# Changing a nanobody against ribosomal protein uS7

The target was a small ribosomal subunit protein uS7 domain-containing protein from eukaryotes.

Target sequence: MAEVEQPQDAVKLFNRWTFDDVQVVVDAIINSGPREDATRIGSAGVVRRQAVDISPLRRVNQAIYLLTTGARESAFRNIKTIAECLADELINAAKGSSNSYAIKKKDEIERVAKANR

Starting nanobody, numbered sequentially along the chain: QVQLVESVGGLVQPGDSLRLSCAASGPDFRRTAAAWFRQVPGKEREFVSHIYPSGIAFYADSVEGRFTISRDSAKRTVYLQMNTLAPEDTAAYYCAARSRGGGLITDESLYSSWGQGTLVTVSS

The predicted pose of the binder on its target:
Amino acid sequence: MAEVEQPQDAVKLFNRWTFDDVQVVVDAIINSGPREDATRIGSAGVVRRQAVDISPLRRVNQAIYLLTTGARESAFRNIKTIAECLADELINAAKGSSNSYAIKKKDEIERVAKANR
Amino acid sequence: QVQLVESVGGLVQPGDSLRLSCAASGPDFRRTAAAWFRQVPGKEREFVSHIYPSGIAFYADSVEGRFTISRDSAKRTVYLQMNTLAPEDTAAYYCAARSRGGGLITDESLYSSWGQGTLVTVSS
């Protein structure tokens, strides 16, 4: 009989957070997913930007990407662990703070989209 | 469906402290996030503070450092400790409880239950 231990980083992030903390994660994901993005459109050598809506699933995927990217870059630059940096990023994103990498990037993406309406 | 009742507010002087409480009844208080909002008559209701079931708390910039939100699951109560009160803190204060959805904690649509409001007056 073999004792199987899951990868510690993946399990510990969720294991450090109880069911009472799930709402924080949900809020962080919802707040970090851009709702619109400017995409390049054009043909025959003419290119312009056009704001388009981002689908719900893509918003979730982008949110997860932005949140994890922000945590990784923060952990790379300071003495905090990746788990601590991810917790901080999630907390800041849940409150909509510009201290969150994900919120800053989401706001930038949406600001560019608004300018190309 | 949580029902909320705020404590009686009061009349205080600048620099004073006051603690508001919000008694919750109904199911699932333990798993329900809560917040305080306030409204000056004639103005839009504004976010004051929010607390998750875990105790993680957030504050509006205008009150951070002066106000503290807390909760007591055993007493089914949410508190707002307001220190260093100023005339601009004069408002009707409302406690609110979250719906199951997610989003920005400053967005009133995130809250499904609201108290009746209690008036706090800081005389100048």

All structures and binding outcomes here were computational predictions, and none was measured experimentally.

## Glycine 102 to valine

We began in the binder's CDR3, where Gly102 brushed the target's Gln23, Val26, Asp27 and Ile30. With valine there, the variant likely ranked far below the template, our best design so far. No reliable pose emerged; perhaps a branched side chain did not fit so close to the target helix.

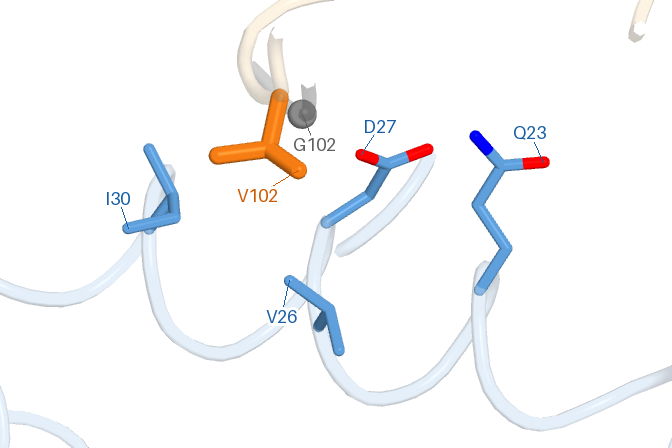
Glycine 102 to valine beside target Gln23, Val26, Asp27 and Ile30, with old side chains gray, new ones orange and target residues blue. These views use one predicted model apiece and draw its polar contacts as dashes; a bond that most other predictions lack is treated as absent in the text.

## Glycine 103 to asparagine

Next door, the binder's Gly103 hydrogen-bonded through its backbone to target Asp27 and Asn31. Were asparagine adopted, the prediction ran, the target would be held far more weakly. The pose was uncertain. Glycine allows backbone angles that other residues resist, and those bonds may have needed them.

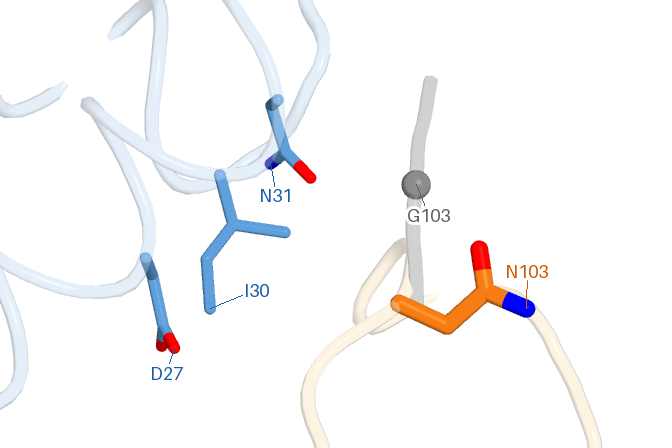
Glycine 103 to asparagine, with target Asp27, Ile30 and Asn31.

## Tyrosine 52 to tryptophan

In CDR2, Tyr52 lay against target Gln23, Val24 and Asp27, hydrogen-bonding to the aspartate. Carrying tryptophan, the binder was expected to attach far less firmly. It had no dependable pose, plausibly because tryptophan is bulkier and lacks tyrosine's hydroxyl.

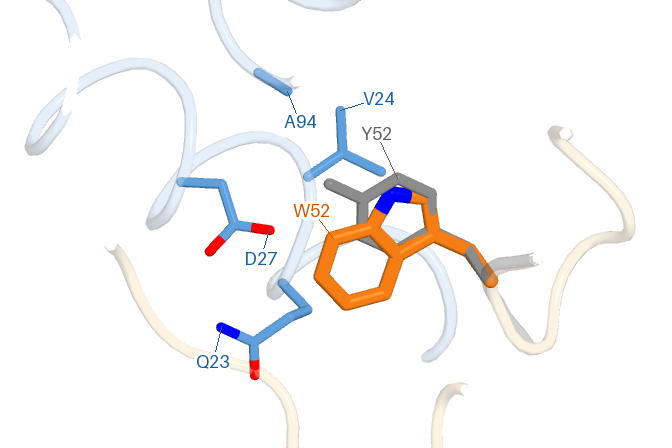
Tyrosine 52 to tryptophan, overlaid on the template's pose, with target Gln23, Val24, Asp27 and Ala94.

## Serine 54 to glycine, isoleucine 56 to lysine, arginine 98 to glutamine, glycine 103 to asparagine

In CDR2, Ser54 hydrogen-bonded to target Asp21, and Ile56 touched Ile91. In CDR3, Arg98 met target Gln23 and formed a salt bridge with Asp27, which Gly103 also bonded. Introducing these changes greatly decreased predicted affinity. The pose was unresolved, and the asparagine, already costly alone, could have been sufficient cause.

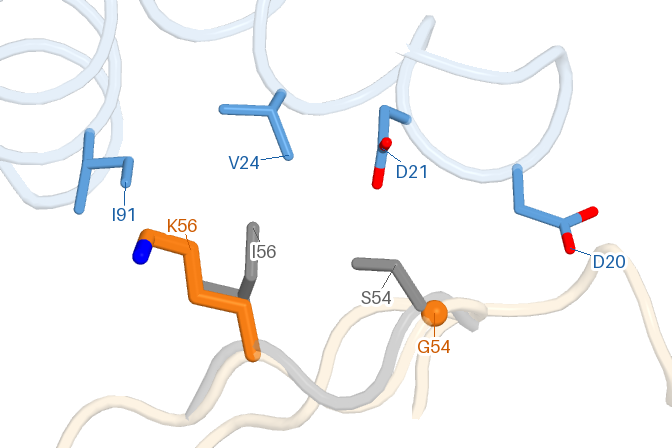
Isoleucine 56 to lysine and serine 54 to glycine, overlaid on the template's pose, with target Asp20, Asp21, Val24 and Ile91.

## Arginine 30 to leucine, glycine 101 to serine, glycine 103 to serine

Arg30, in CDR1, grazed target Asp20, while the binder's Gly101 and Gly103 made backbone bonds to Gln23 and to Asp27 and Asn31, respectively. This variant was flagged for a predicted affinity loss. No trustworthy pose formed. Even serines may have constrained the loop, though no change was isolated.

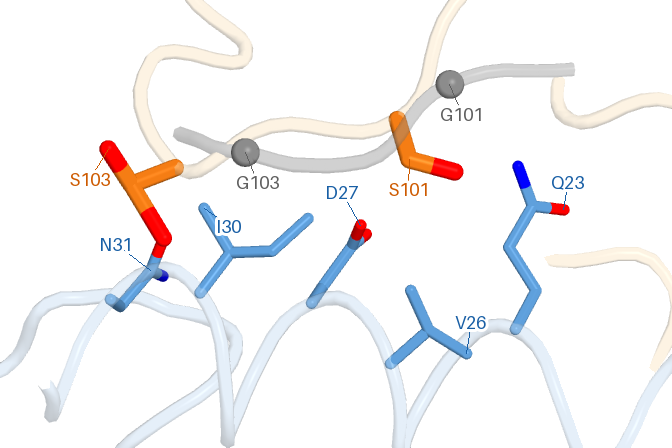
Glycines 101 and 103 to serine, with target Gln23, Val26, Asp27, Ile30 and Asn31.

## Tyrosine 52 to arginine

We returned to the binder's Tyr52, with its ring against the target helix and its bond to Asp27. For arginine, the computed verdict was much weakened binding, without a clear pose. A positive charge might seem suited to aspartate, but apparently could not replace the ring and hydroxyl.

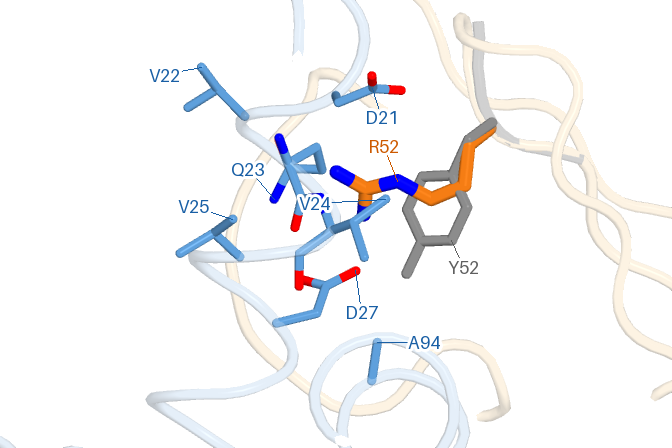
Tyrosine 52 to arginine, overlaid on the template's pose, with target Asp21 through Val25, Asp27 and Ala94.

## Tyrosine 52 to threonine, serine 54 to glycine, phenylalanine 58 to tyrosine, arginine 98 to phenylalanine

The binder's Tyr52 and Arg98 both engaged target Asp27, Ser54 bonded Asp21, and Phe58 in CDR2 rested on Ile91 and Lys95. With these changes, the variant likely ranked far below the template. Its placement was uncertain, possibly because both side-chain partners of Asp27 had been replaced.

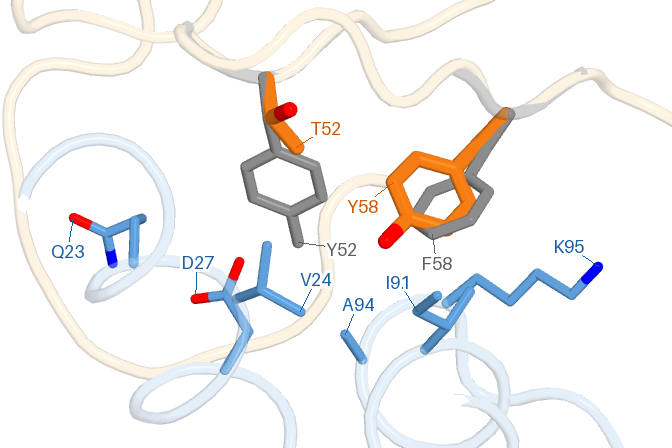
Phenylalanine 58 to tyrosine and tyrosine 52 to threonine, overlaid on the template's pose, with target Gln23, Val24, Asp27, Ile91, Ala94 and Lys95.

## Tyrosine 52 to glutamate, arginine 98 to histidine, glycine 102 to alanine, glycine 103 to leucine

All four original binder residues touched target Asp27, Gly102 only lightly. Were this set adopted, the modelled grip would be far weaker. No convincing pose appeared. Glutamate could have repelled Asp27, although any of the changes might have contributed.

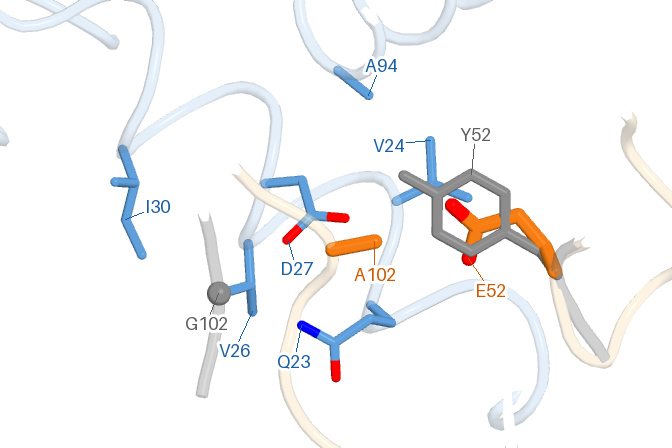
Tyrosine 52 to glutamate and glycine 102 to alanine, overlaid on the template's pose, with target Gln23, Val24, Val26, Asp27, Ile30 and Ala94.

## Arginine 30 to isoleucine, tyrosine 52 to isoleucine, isoleucine 56 to proline, glycine 102 to proline

The binder's Arg30 and Gly102 made glancing contacts, while Tyr52 bonded target Asp27 and Ile56 met Ile91. Carrying these changes, the binder was predicted to attach far less firmly. The pose was unreliable; besides the loss of tyrosine, the prolines may have distorted both loops.

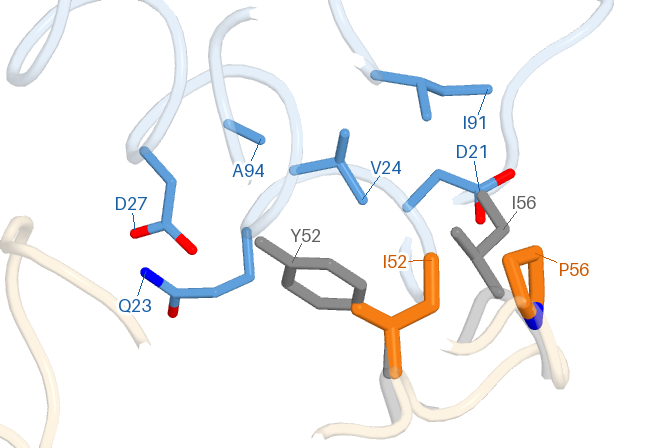
Tyrosine 52 to isoleucine and isoleucine 56 to proline, overlaid on the template's pose, with target Asp21, Gln23, Val24, Asp27, Ile91 and Ala94.

## Isoleucine 105 to valine

In CDR3, Ile105 leaned on target Lys95. Introducing valine, one carbon smaller, increased predicted affinity, and this variant became the template. Val105 only brushed target Asp27 and Ala94, but the binder's Phe58 gained contact with Ala94. The smaller side chain may have let the surfaces settle together.

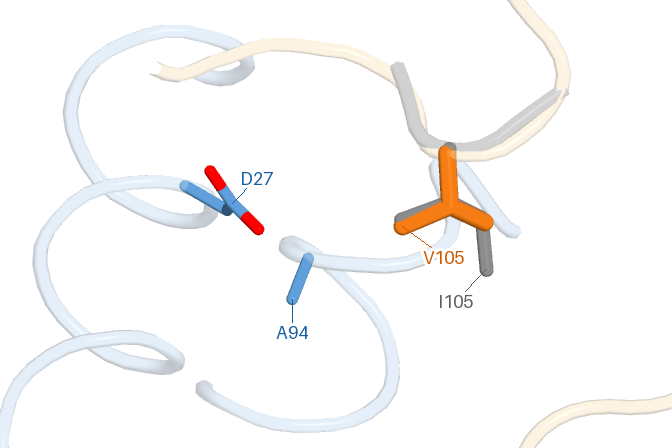
Isoleucine 105 to valine, with the old binder overlaid on the new pose, beside target Asp27 and Ala94.

## Isoleucine 56 to tryptophan, phenylalanine 58 to valine, arginine 100 to serine

The binder's Ile56 now just grazed target Val24, Phe58 covered Ile91, Ala94 and Lys95, and Arg100 in CDR3 had no lasting contact. This variant was flagged for a predicted affinity gain and became the template.

Trp56 spread across target Val24, Ala87, Leu90 and Ile91, a hydrophobic patch suited to a large ring. Val58 kept Ile91 and Lys95, and Ser100 made no steady contact. The binder's Arg31 reached target Asp20, while Lys95 gained a backbone bond from binder Tyr59 and a salt bridge from framework Asp61. No single change could be credited.

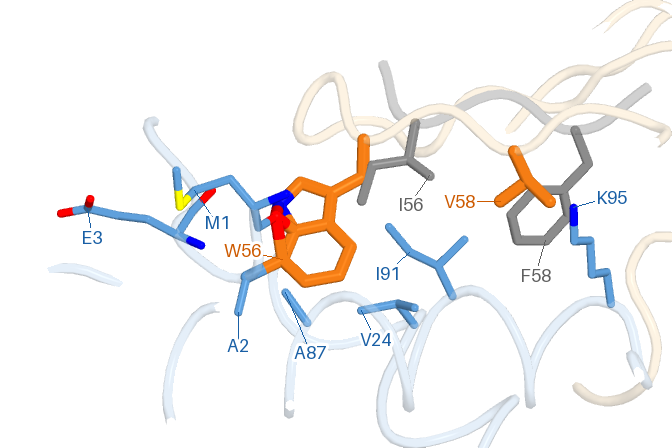
Isoleucine 56 to tryptophan and phenylalanine 58 to valine, with target Val24, Ala87, Ile91 and Lys95 among the residues drawn.

## Serine 54 to asparagine, tryptophan 56 to isoleucine, valine 58 to lysine, leucine 104 to phenylalanine

The binder's Ser54 skimmed target Asp21, Trp56 covered the hydrophobic patch, and Val58 touched Ile91 and Lys95. Leu104, in CDR3, met target Asn31 and bonded it through the backbone. The computed verdict was binding much weaker than the template's.

The pose shifted. Asn54 bonded target Asp21 and Phe104 reached Gly96, but Ile56 kept only Ile91. Binder Arg31 lost Asp20, and Tyr59 lost its bond to Lys95. Lys58 bonded the backbone of target Lys95, yet bringing like charges together may have been costly.

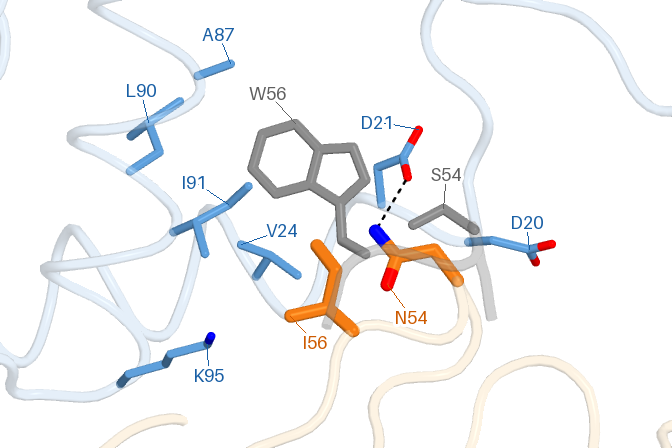
Tryptophan 56 to isoleucine and serine 54 to asparagine, with target Asp20, Asp21, Val24, Ala87, Leu90, Ile91 and Lys95.

## Tyrosine 59 to arginine, glycine 101 to phenylalanine, leucine 104 to methionine

The binder's Tyr59 and Leu104 made backbone bonds to target Lys95 and Asn31, respectively, and Gly101 grazed Gln23. With these changes, the variant likely ranked below the template. Arg59 kept its bond and Phe101 lay on target Gln23 and Val26, but Met104 traded Asn31 for Gly96. Binder Glu64 also lost its salt bridge to Lys95, so lost polar contacts perhaps outweighed new packing.

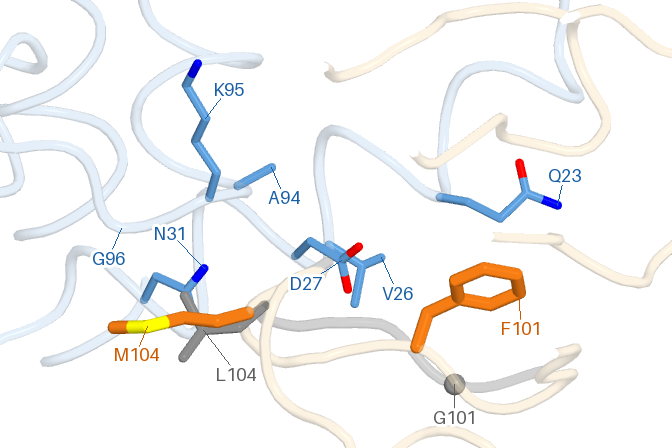
Leucine 104 to methionine and glycine 101 to phenylalanine, with target Gln23, Val26, Asp27, Asn31, Ala94, Lys95 and Gly96.

## Proline 53 to leucine, tryptophan 56 to phenylalanine, valine 105 to isoleucine, leucine 110 to threonine

In CDR2, Pro53 skimmed target Gln23 and Trp56 covered the patch. In CDR3, Val105 now touched target Ala94 and Lys95, bonding Ala94 backbone to backbone, while Leu110 had no stable contact. Were these changes adopted, the target was expected to be held more weakly.

Leu53 reached target Asp20 and Ile105 kept valine's contacts, but Phe56 retained only Val24 and Ile91. Binder Tyr52 stopped packing against Asp27, and the Glu64 salt bridge disappeared. These losses may together have explained the decline.

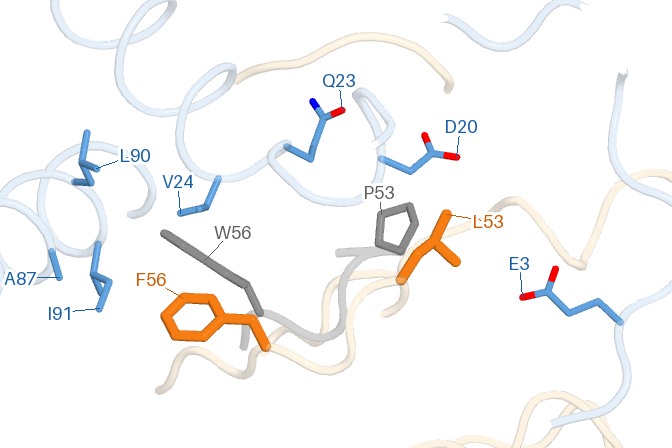
Tryptophan 56 to phenylalanine and proline 53 to leucine, with target Glu3, Asp20, Gln23, Val24, Ala87, Leu90 and Ile91.

## Leucine 104 to phenylalanine

Here only the binder's Leu104, which touched and bonded target Asn31, was changed. Carrying phenylalanine, the binder was predicted to attach less firmly. Phe104 kept Asn31 and added Gly96, but binder Trp56 lost Leu90 and Glu64 lost Lys95. In this template, the ring may have unsettled contacts elsewhere.

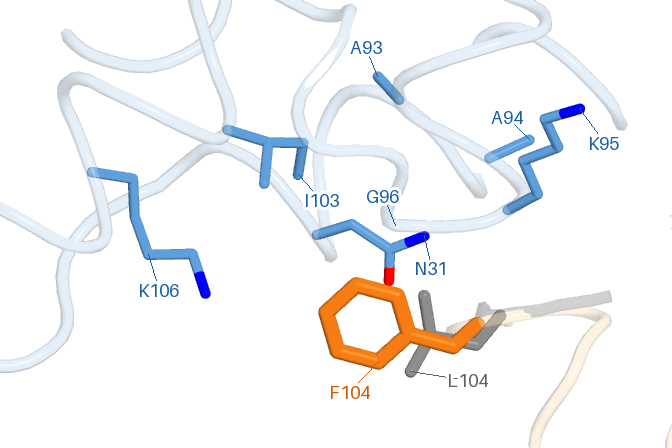
Leucine 104 to phenylalanine, with target Asn31, Ala93 through Gly96, Ile103 and Lys106.

## Valine 105 to methionine

The binder's Val105 sat against target Ala94 and Lys95, its backbone bonded to Ala94's. Introducing methionine sharply decreased predicted affinity and left no credible pose. Together with the earlier gain on replacing isoleucine, this suggested little room for a longer side chain.

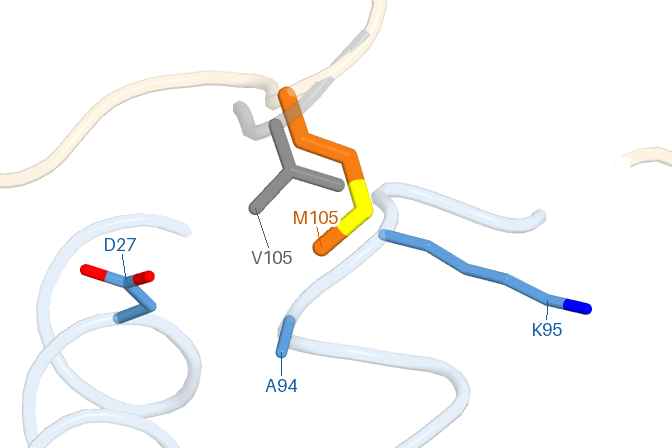
Valine 105 to methionine, with target Asp27, Ala94 and Lys95.

## Proline 53 to alanine, tryptophan 56 to isoleucine, leucine 104 to phenylalanine, serine 112 to alanine

The binder's Pro53 grazed target Gln23, Trp56 covered the patch, Leu104 held Asn31, and Ser112 in CDR3 had no steady partner. This variant was flagged for a predicted affinity gain and became the template.

Ala53 brushed target Asp20, Ile56 touched only Ile91, Phe104 added Gly96, and Ala112 found no partner. These contacts did not explain the gain. Phe104 had fared worse alone, and much worse in another set containing Ile56, so the credit belonged to the combination.

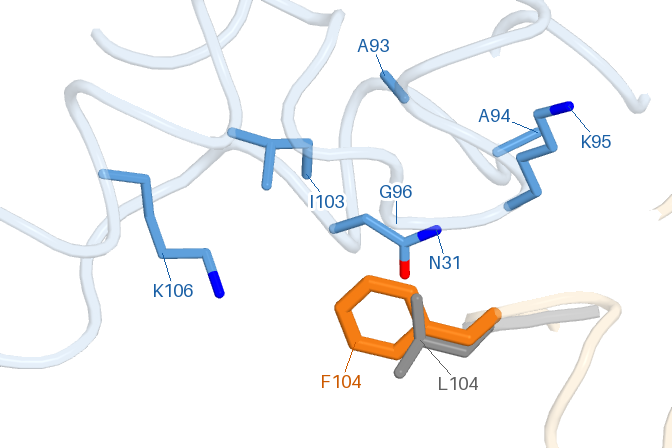
Leucine 104 to phenylalanine within the combined variant, with target Asn31, Ala93 through Gly96, Ile103 and Lys106.

## The final design and the target's preferences

That last variant was the best overall, predicted to bind far better than the start, with moderate confidence in its interface. It carried Ala53, Val58, Ser100, Phe104, Val105 and Ala112, with isoleucine restored at 56.

Final sequence: QVQLVESVGGLVQPGDSLRLSCAASGPDFRRTAAAWFRQVPGKEREFVSHIYASGIAVYADSVEGRFTISRDSAKRTVYLQMNTLAPEDTAAYYCAARSSGGGFVTDESLYASWGQGTLVTVSS

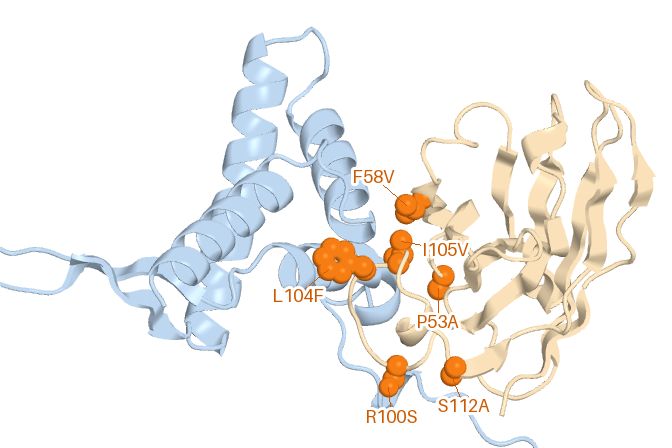
The final complex, with the target pale blue, the binder pale orange and side chains differing from the start as orange spheres.

Around target Asp27, the predictions favored tyrosine at binder position 52, a salt-bridging arginine at 98, and glycines at 102 and 103, the latter bonding Asp27 and Asn31 through its backbone. Every variant replacing any of these fared worse, although Arg98 was never changed alone. Nearby, binder Arg31 paired with target Asp20.

Around target Ile91, Ala94 and Lys95, the predictions favored hydrophobic residues at binder positions 56 and 58 and a compact valine at 105. Lys95 was held by the backbone of binder Tyr59, by Thr106, and by the acidic Asp61 and Glu64. The choice between leucine and phenylalanine at 104 depended on the accompanying changes.

The predictions argued against added bulk at 102, 103 or 105, against giving up Tyr52, and, more tentatively, against new positive charges near target Lys95.